User: What is the target?

Reply: It is a putative ATP-dependent zinc protease domain-containing protein from Halomonas, and the sequence may cover just one domain of it.

User: The binder is a 68-residue minibinder, and these are the sequences.

Target: MRRGAWCLAAALWSGLALAEAPDRTVGWVEPVTLMPWNLPFEAKLDSGALTSSLDARDIERFERDGESWVRFRLQFDDEDKGETFAMTLERPRVRRLTVRGAGGTDDRPVVLMDVCVDGVRHEEEFSLRDRSEMTYPILLGRRTIGHLGRLDVASTHLTEPGCDGDAPRKPHRPDEEASGDDGASEAHEEKGETDGAEASSSSAAEPEDAPASE

Starting binder: QKVDIYEFELEYKDKDGHIYRMRMIIESKSGARAFKLFYKSFLANQPDQEILKYTFRNLNNDDEEEQQ

Backbone model:
């Protein structure tokens, strides 16, 4: 009586935990907001870029208390009633990103920002650059898309931001269930690629996947 | 006629205790609308942020006098 029923229940519990796949589908353009201000943006979801990118102007690097920081200006429209807004932010620089393209190399600071997607706040890395000539002020790259779910390349606007005061937050490492590959710090991540996108570098991740098992 | 430039400065503390400073520039014909946008952007949606202080200035009143 007791042992047979419990074994079945235990198997169900284990199966349910392991069967939890990404439960969200996102289109290649989605409305998002930047937190904590809940500022609305349109974001392009681009699996061809590894690191997300944010339209920023007047980018200045400086030191504060022995740490590297970046001051930068965001520009956005809220309500197209003829008002354009600008906001200057200061954030710690978590790393540099070198992007190589046809016109040479471009070094970009990377900062952490919270972005609201489909009711969840995601703390993600954003490289900063001037995207004023791009259609979308925010690009969400492959690393961020992997935290969101599945990308439907044929759809847009499948979600609404919808973050409120109780919205769950996923810190900078929401993929802890990923196979704890310690892909190094990715401090040397680089690569030229398509415009507005960051090249991916998988070399650091691959070598680290096997050392303990070899 | 002429839009003014409004400056908001904000100091706030996040959930982890880090203190941030932000400066926001709003071009508007109305200080009330400029302030309303600042309020909506920060105060209405910030349950996990502690607002420590903020300031509000109309930069054009001082700049107009000095420019002339």

Which site are we looking at?

Reply: A surface of strands and loops on the target, including the stretch from Glu83 to Pro92 and the region around Pro36 and Trp37. All structures and binding changes here are computed, not measured in the lab.

User: How does Arg23Ile/Gln46Lys alter the binder's interaction with the target?

Reply: The predicted interaction is diminished. The changes fall in the binder's second strand and a loop, but neither this variant nor the start docks reliably, so contacts cannot say why. The start remains the current lead.

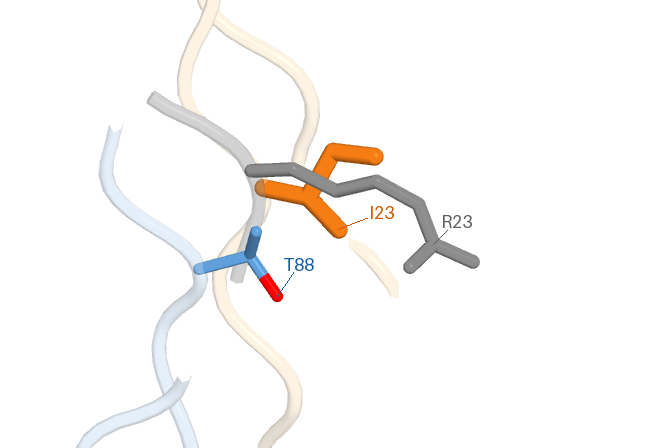
Arg23Ile near target Thr88, with the old side chain gray, the new one orange and target residues blue. Throughout, dashed lines are the polar contacts of just the one model drawn; a bond that most other predictions lack is treated as absent in the text.

User: If the current lead acquires Pro47Thr, which way does binding move?

Reply: Probably nowhere; the prediction stays flat. Threonine should loosen this binder loop, but there is still no dependable binding mode, and the change is left behind.

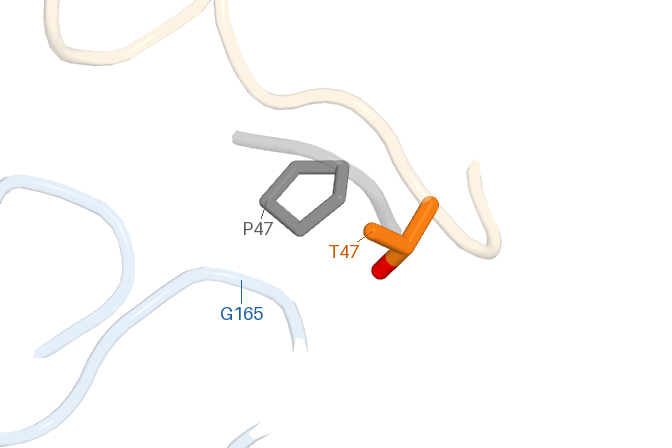
Pro47Thr near target Gly165.

User: Would Ile26Glu/Arg33Tyr/Phe42Leu bind weaker or stronger than the current lead?

Reply: Weaker, the prediction suggests, so it is dropped. It puts a charge on the binder's second strand and alters two helix residues, but its placement is too uncertain to explain the loss.

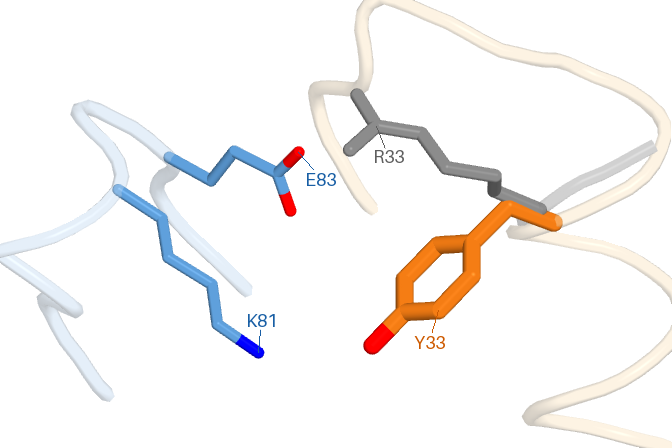
Arg33Tyr near target Lys81 and Glu83, with the old binder laid onto the new pose.

User: Is Arg23Ile/Leu37Ile/Gln46Lys/Asp48Gly a downgrade?

Reply: Yes, a predicted downgrade. It repeats the first pair, adding a helix change and a loop change, and again finds no settled position. The start stays in place.

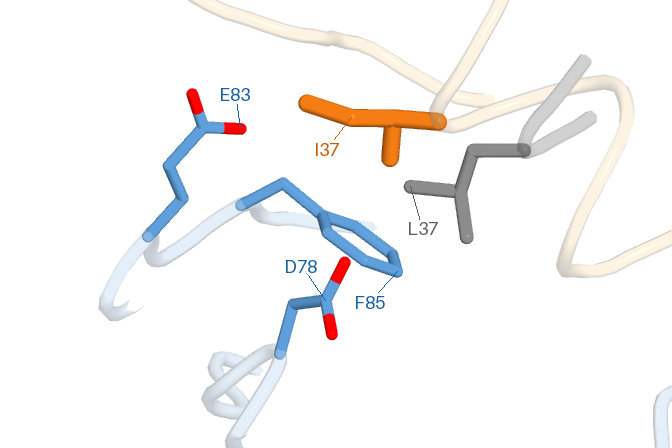
Leu37Ile near target Asp78, Glu83 and Phe85.

User: Does Ile25Asp/Ser41Tyr improve affinity?

Reply: Yes, predicted affinity improves, and this becomes the current lead. A defined binding mode appears. Binder Asp25, in the second strand, makes a backbone hydrogen bond with target Ala86, as paired strands do. On the binder's helix, Tyr41 rests against target Leu39 and Phe85 and hydrogen-bonds to target Asp78. A ring with a polar tip suits that mixed surface, though the two changes cannot be credited separately.

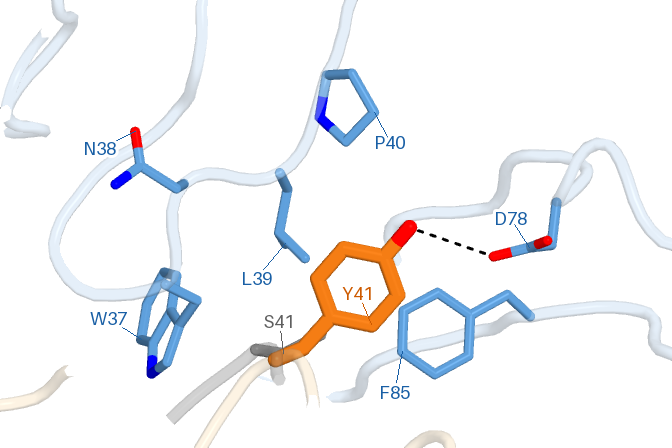
Ser41Tyr among target Trp37, Leu39, Asp78 and Phe85.

User: Does Asp25Asn/Lys40Asn help or hurt?

Reply: Neither, in the model, so the current lead stands. Binder Asn25 keeps the backbone bond to target Ala86, which needs no particular side chain. The binder's helix loses the salt bridge from Lys40 to target Asp78, apparently at little cost.

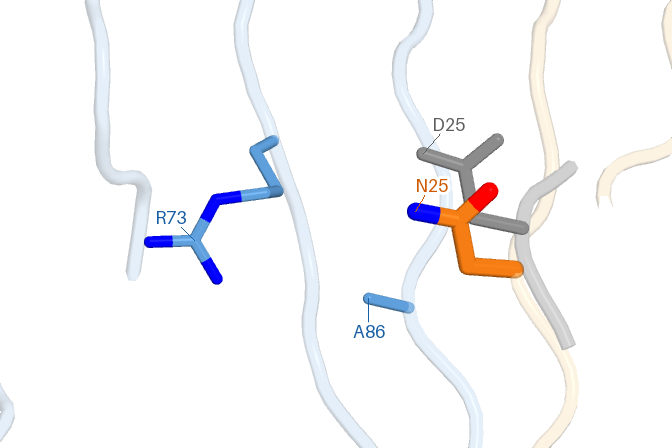
Asp25Asn near target Arg73 and Ala86.

User: What does Arg23Val/Tyr41His/Asp48Tyr do to the interaction?

Reply: It leaves the predicted interaction essentially unaltered and is not kept. Binder Val23 retains arginine's backbone bond to target Thr88, and binder His41, another polar ring, makes the same contacts as tyrosine. Binder Tyr48 gives up aspartate's salt bridge to target Arg121. Gains and losses could be cancelling.

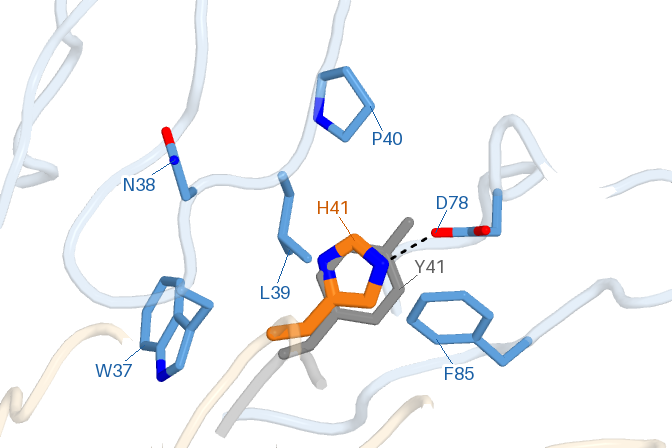
Tyr41His near target Leu39, Asp78 and Phe85.

User: Suppose the current lead takes Lys40Arg. Where does binding go?

Reply: It is expected to stay level, and the current lead is unchanged. Binder Arg40 keeps the positive charge but not the salt bridge to target Asp78, again suggesting that this bridge is dispensable.

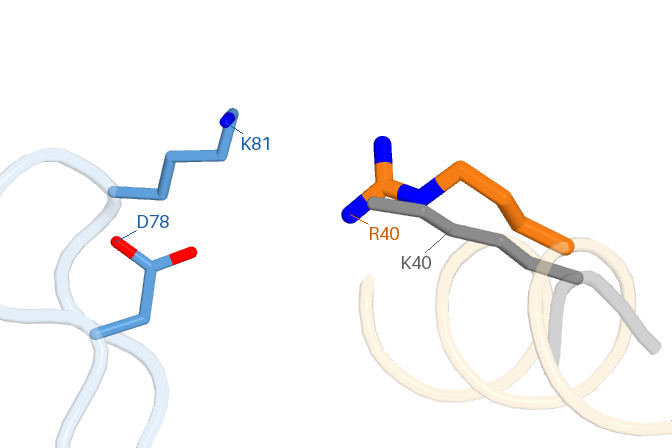
Lys40Arg near target Asp78 and Lys81.

User: Is Asp48Tyr alone weaker or stronger?

Reply: Far stronger, as predicted, making it the current lead. The new tyrosine's contacts do not explain this: it loses the bridge to target Arg121 and holds nothing steadily. Its loop does rearrange, with binder Asn45 bonding to the backbone of target Trp37 and binder Pro47 taking over from Gln49 against target Pro36. The benefit may therefore be indirect, and the accompanying changes at binder positions 23 and 41 seem to have masked it earlier.

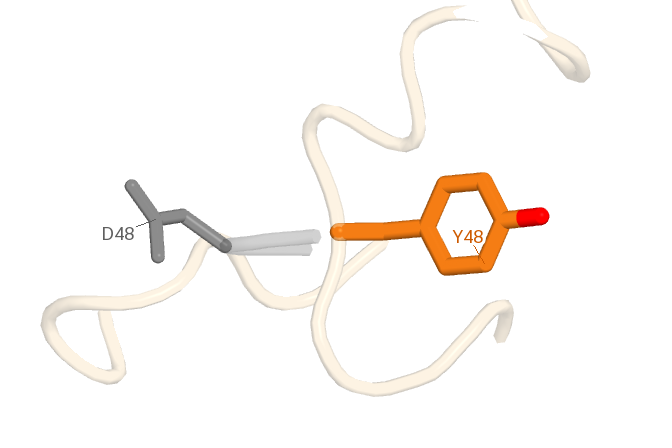
Asp48Tyr, with the old binder laid onto the new pose and no target residue close enough to draw.

User: Should Tyr12Arg/Met22Asn/Leu37Tyr count as a downgrade?

Reply: Yes, a large predicted downgrade, and it is discarded. The binder no longer docks reliably. Its Met22 had lain against target Trp37 and Met87, its Tyr12 had grazed that tryptophan, and its Leu37 had met target Asp78 and Glu83. Polar replacements facing a greasy patch are a plausible cause, but the bulkier ring on the helix could also contribute.

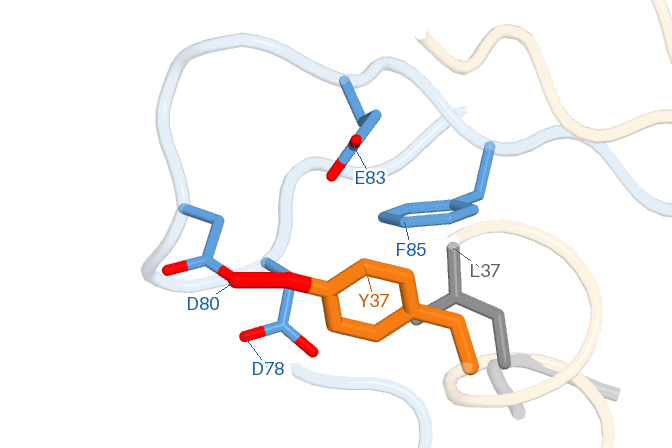
Leu37Tyr near target Asp78, Glu83 and Phe85.

User: Is affinity improved by Asp16Glu/Glu27Pro/Gln49Ile?

Reply: Yes, computed affinity rises greatly, and all three enter the current lead. The binder shifts on the target. Two previously idle binder loop positions engage: the longer Glu16 forms a salt bridge with target Arg169, despite nearby target Asp114, and Ile49 gives target Pro36 a nonpolar partner.

Binder Pro27, lacking an amide hydrogen, loses the backbone bond to target Thr84 but stays against it. Binder Tyr12 also settles onto target Pro36 and Trp37 and bonds to target Arg91. No single change can claim the gain.

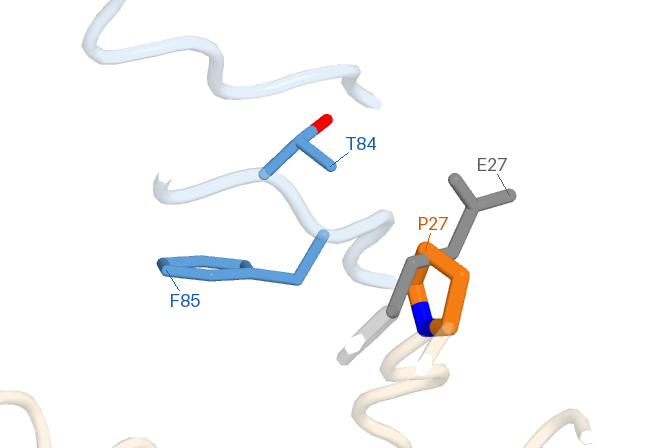
Glu27Pro near target Thr84 and Phe85.

User: Does Tyr12Glu/Ile26Val/Leu37Ser/Phe42His help or hurt?

Reply: It hurts the prediction badly and is set aside. Binder Phe42 had spanned target Trp37, Phe85 and Met87, whereas histidine reaches only the tryptophan. The shorter binder Val26 hardly reaches target Phe85. Binder Glu12 and Ser37 trade packing for hydrogen bonds to target Trp37 and Lys81, respectively. Those bonds probably cannot repay so much lost nonpolar contact.

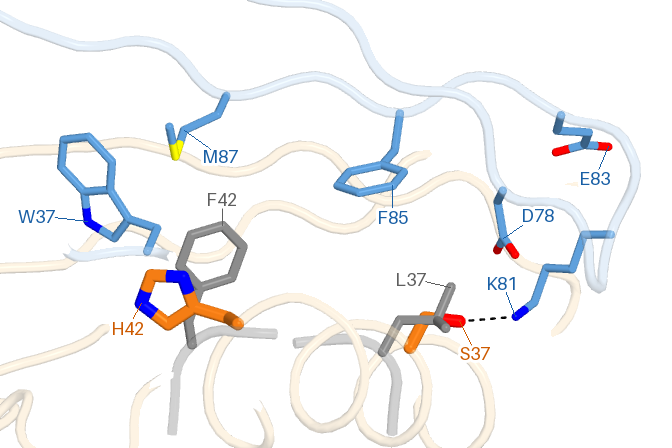
Phe42His and Leu37Ser near target Trp37, Lys81, Glu83, Phe85 and Met87.

User: How is the interaction affected by Asp25Ala/Pro27Thr?

Reply: It is diminished in the model, so the current lead holds. Binder Ala25 keeps the backbone bond to target Ala86, and binder Thr27 restores the one to target Thr84. However, binder Tyr12 stops packing against target Pro36 and Trp37. The extra strand bond may come with a poorer overall fit.

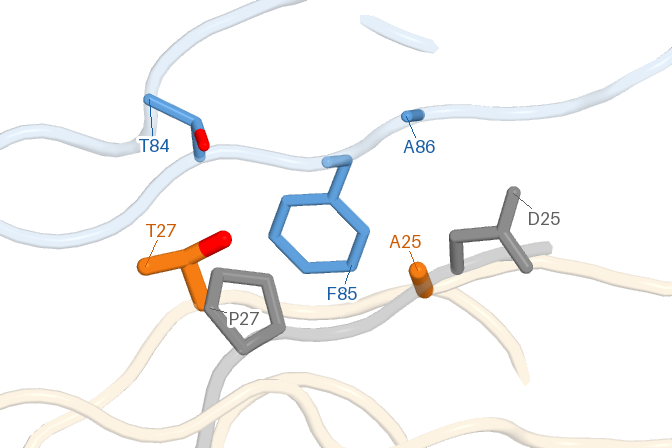
Pro27Thr and Asp25Ala along target Thr84, Phe85 and Ala86.

User: If Lys15Leu is added, which way does binding move?

Reply: Probably neither way; the prediction is level, and lysine stays. Its salt bridge from a binder loop to target Asp166 gives way to leucine just brushing target Arg121, so that charge pair seems to matter little.

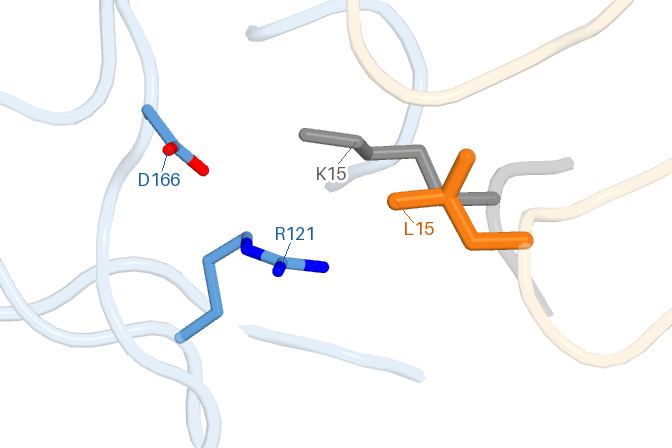
Lys15Leu near target Arg121 and Asp166.

User: Would Arg23Ile/Met24Ala/Lys40Arg/Tyr48Leu bind weaker or stronger?

Reply: Stronger, by the prediction, and it becomes the current lead. Binder Ile23 keeps only the backbone bond to target Thr88, and binder Ala24 gives up methionine's contact with target Phe85. Binder Arg40 preserves lysine's bridge to target Glu83 without crowding the like-charged target Lys81.

Binder Tyr48 had by now nestled among target Met35, Pro36, Arg121, Cys163 and Gly165, with hydrogen bonds to the target's backbone; leucine touches just Arg121 and Gly165. Elsewhere, binder Asp25 gains a salt bridge to target Arg73, binder Arg21 meets target Glu90, and binder Pro27 reaches target Phe85. Smaller side chains may let the strand seat better, though the four changes are not separated.

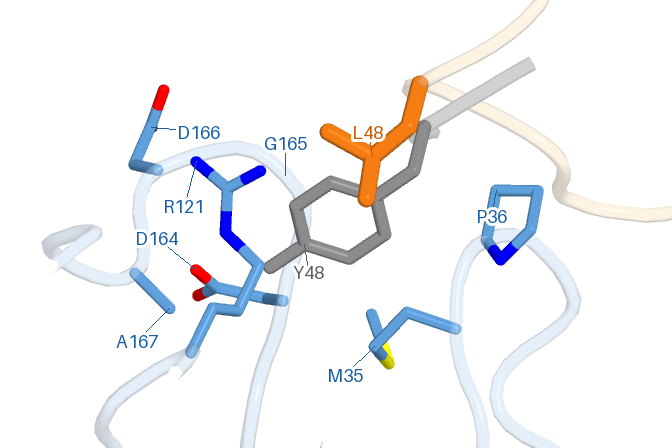
Tyr48Leu near target Met35, Pro36, Arg121 and Gly165.

User: Is Lys13Met a downgrade from the current lead?

Reply: No, the model makes it a lateral move, and it is not adopted. Neither residue at this position in the binder's first strand holds on to the target.

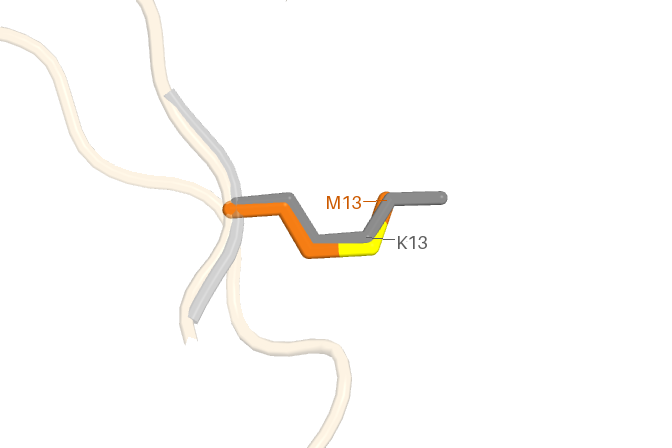
Lys13Met, with no target residue close enough to draw.

User: Does Tyr20Thr/Ala24Gln/Pro27Ile/Pro47Ile improve affinity?

Reply: No, predicted affinity drops sharply, so the current lead stays. Binder Thr20 loses tyrosine's packing against target Trp69 and Arg91, and as the binder shifts, its Arg21 parts from target Glu90. Binder Gln24 now reaches target Phe85 and Met87, binder Ile27 trades packing for a backbone bond to target Thr84, and binder position 47 moves from target Gly165 to Asp164. A loosened grip around binder Tyr20 is one plausible cause.

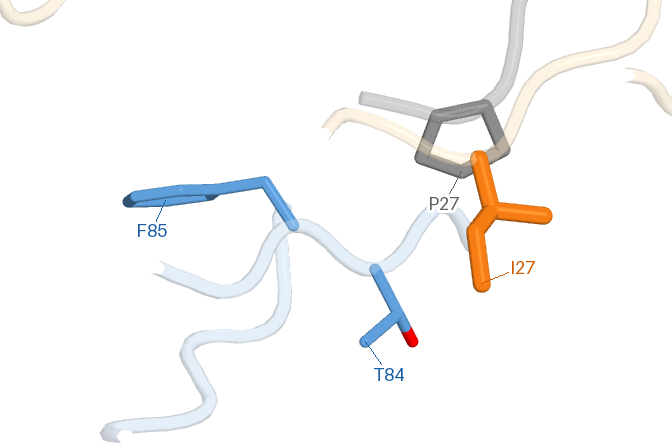
Pro27Ile near target Thr84 and Phe85.

User: Does Asn61Thr help or hurt?

Reply: Neither, as computed, and it is not kept. This binder loop position has no lasting target contact with either residue.

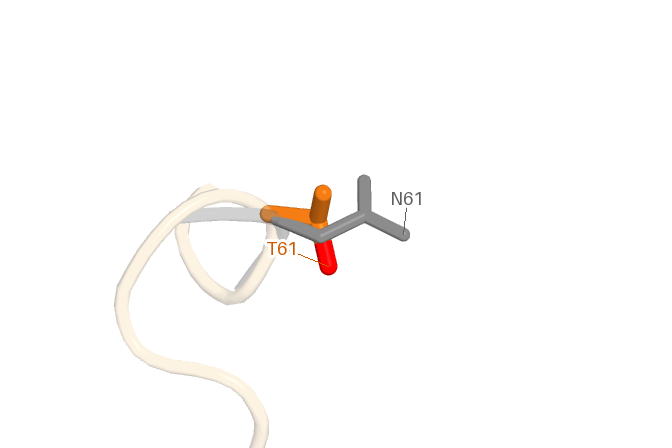
Asn61Thr, with no target residue close enough to draw.

User: Which design comes out best overall?

Reply: The one carrying Asp16Glu/Arg23Ile/Met24Ala/Ile25Asp/Glu27Pro/Lys40Arg/Ser41Tyr/Asp48Leu/Gln49Ile relative to the start. It is predicted to bind far better, with a confidently modelled interface.

Its sequence is: QKVDIYEFELEYKDKEGHIYRMIADIPSKSGARAFKLFYRYFLANQPLIEILKYTFRNLNNDDEEEQQ

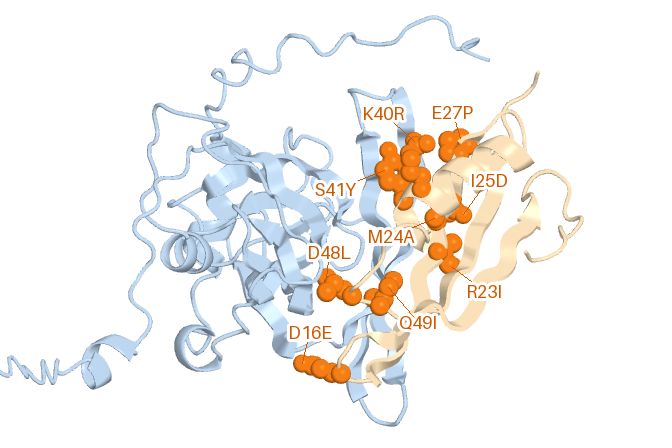
The final complex, with the target pale blue, the binder pale orange and side chains that differ from the start as orange spheres.

User: What does this target want from a binder?

Reply: The predictions favor a strand paired with the target's own, with backbone bonds from binder positions 23 and 25 to target Thr88 and Ala86. Those bonds survive various side chains, though aspartate at 25 also pairs with target Arg73.

Alongside it, they favor large nonpolar or aromatic side chains over target Pro36, Trp37, Leu39, Phe85 and Met87, supplied by binder Tyr12, Met22, Ile26, Tyr41, Phe42 and Ile49. A polar ring at binder position 41 can also bond to target Asp78. Binder Tyr20 covers target Trp69 and Arg91, and an uncharged, bulky residue at binder position 48 fares better than aspartate, the only gain traced to a single change.

The predictions argue against making that hydrophobic face smaller or more polar, or replacing binder Pro27 to regain a backbone bond, although both lessons come from combined changes. Salt bridges at the margins, such as those from binder Lys15 and Lys40, appear expendable.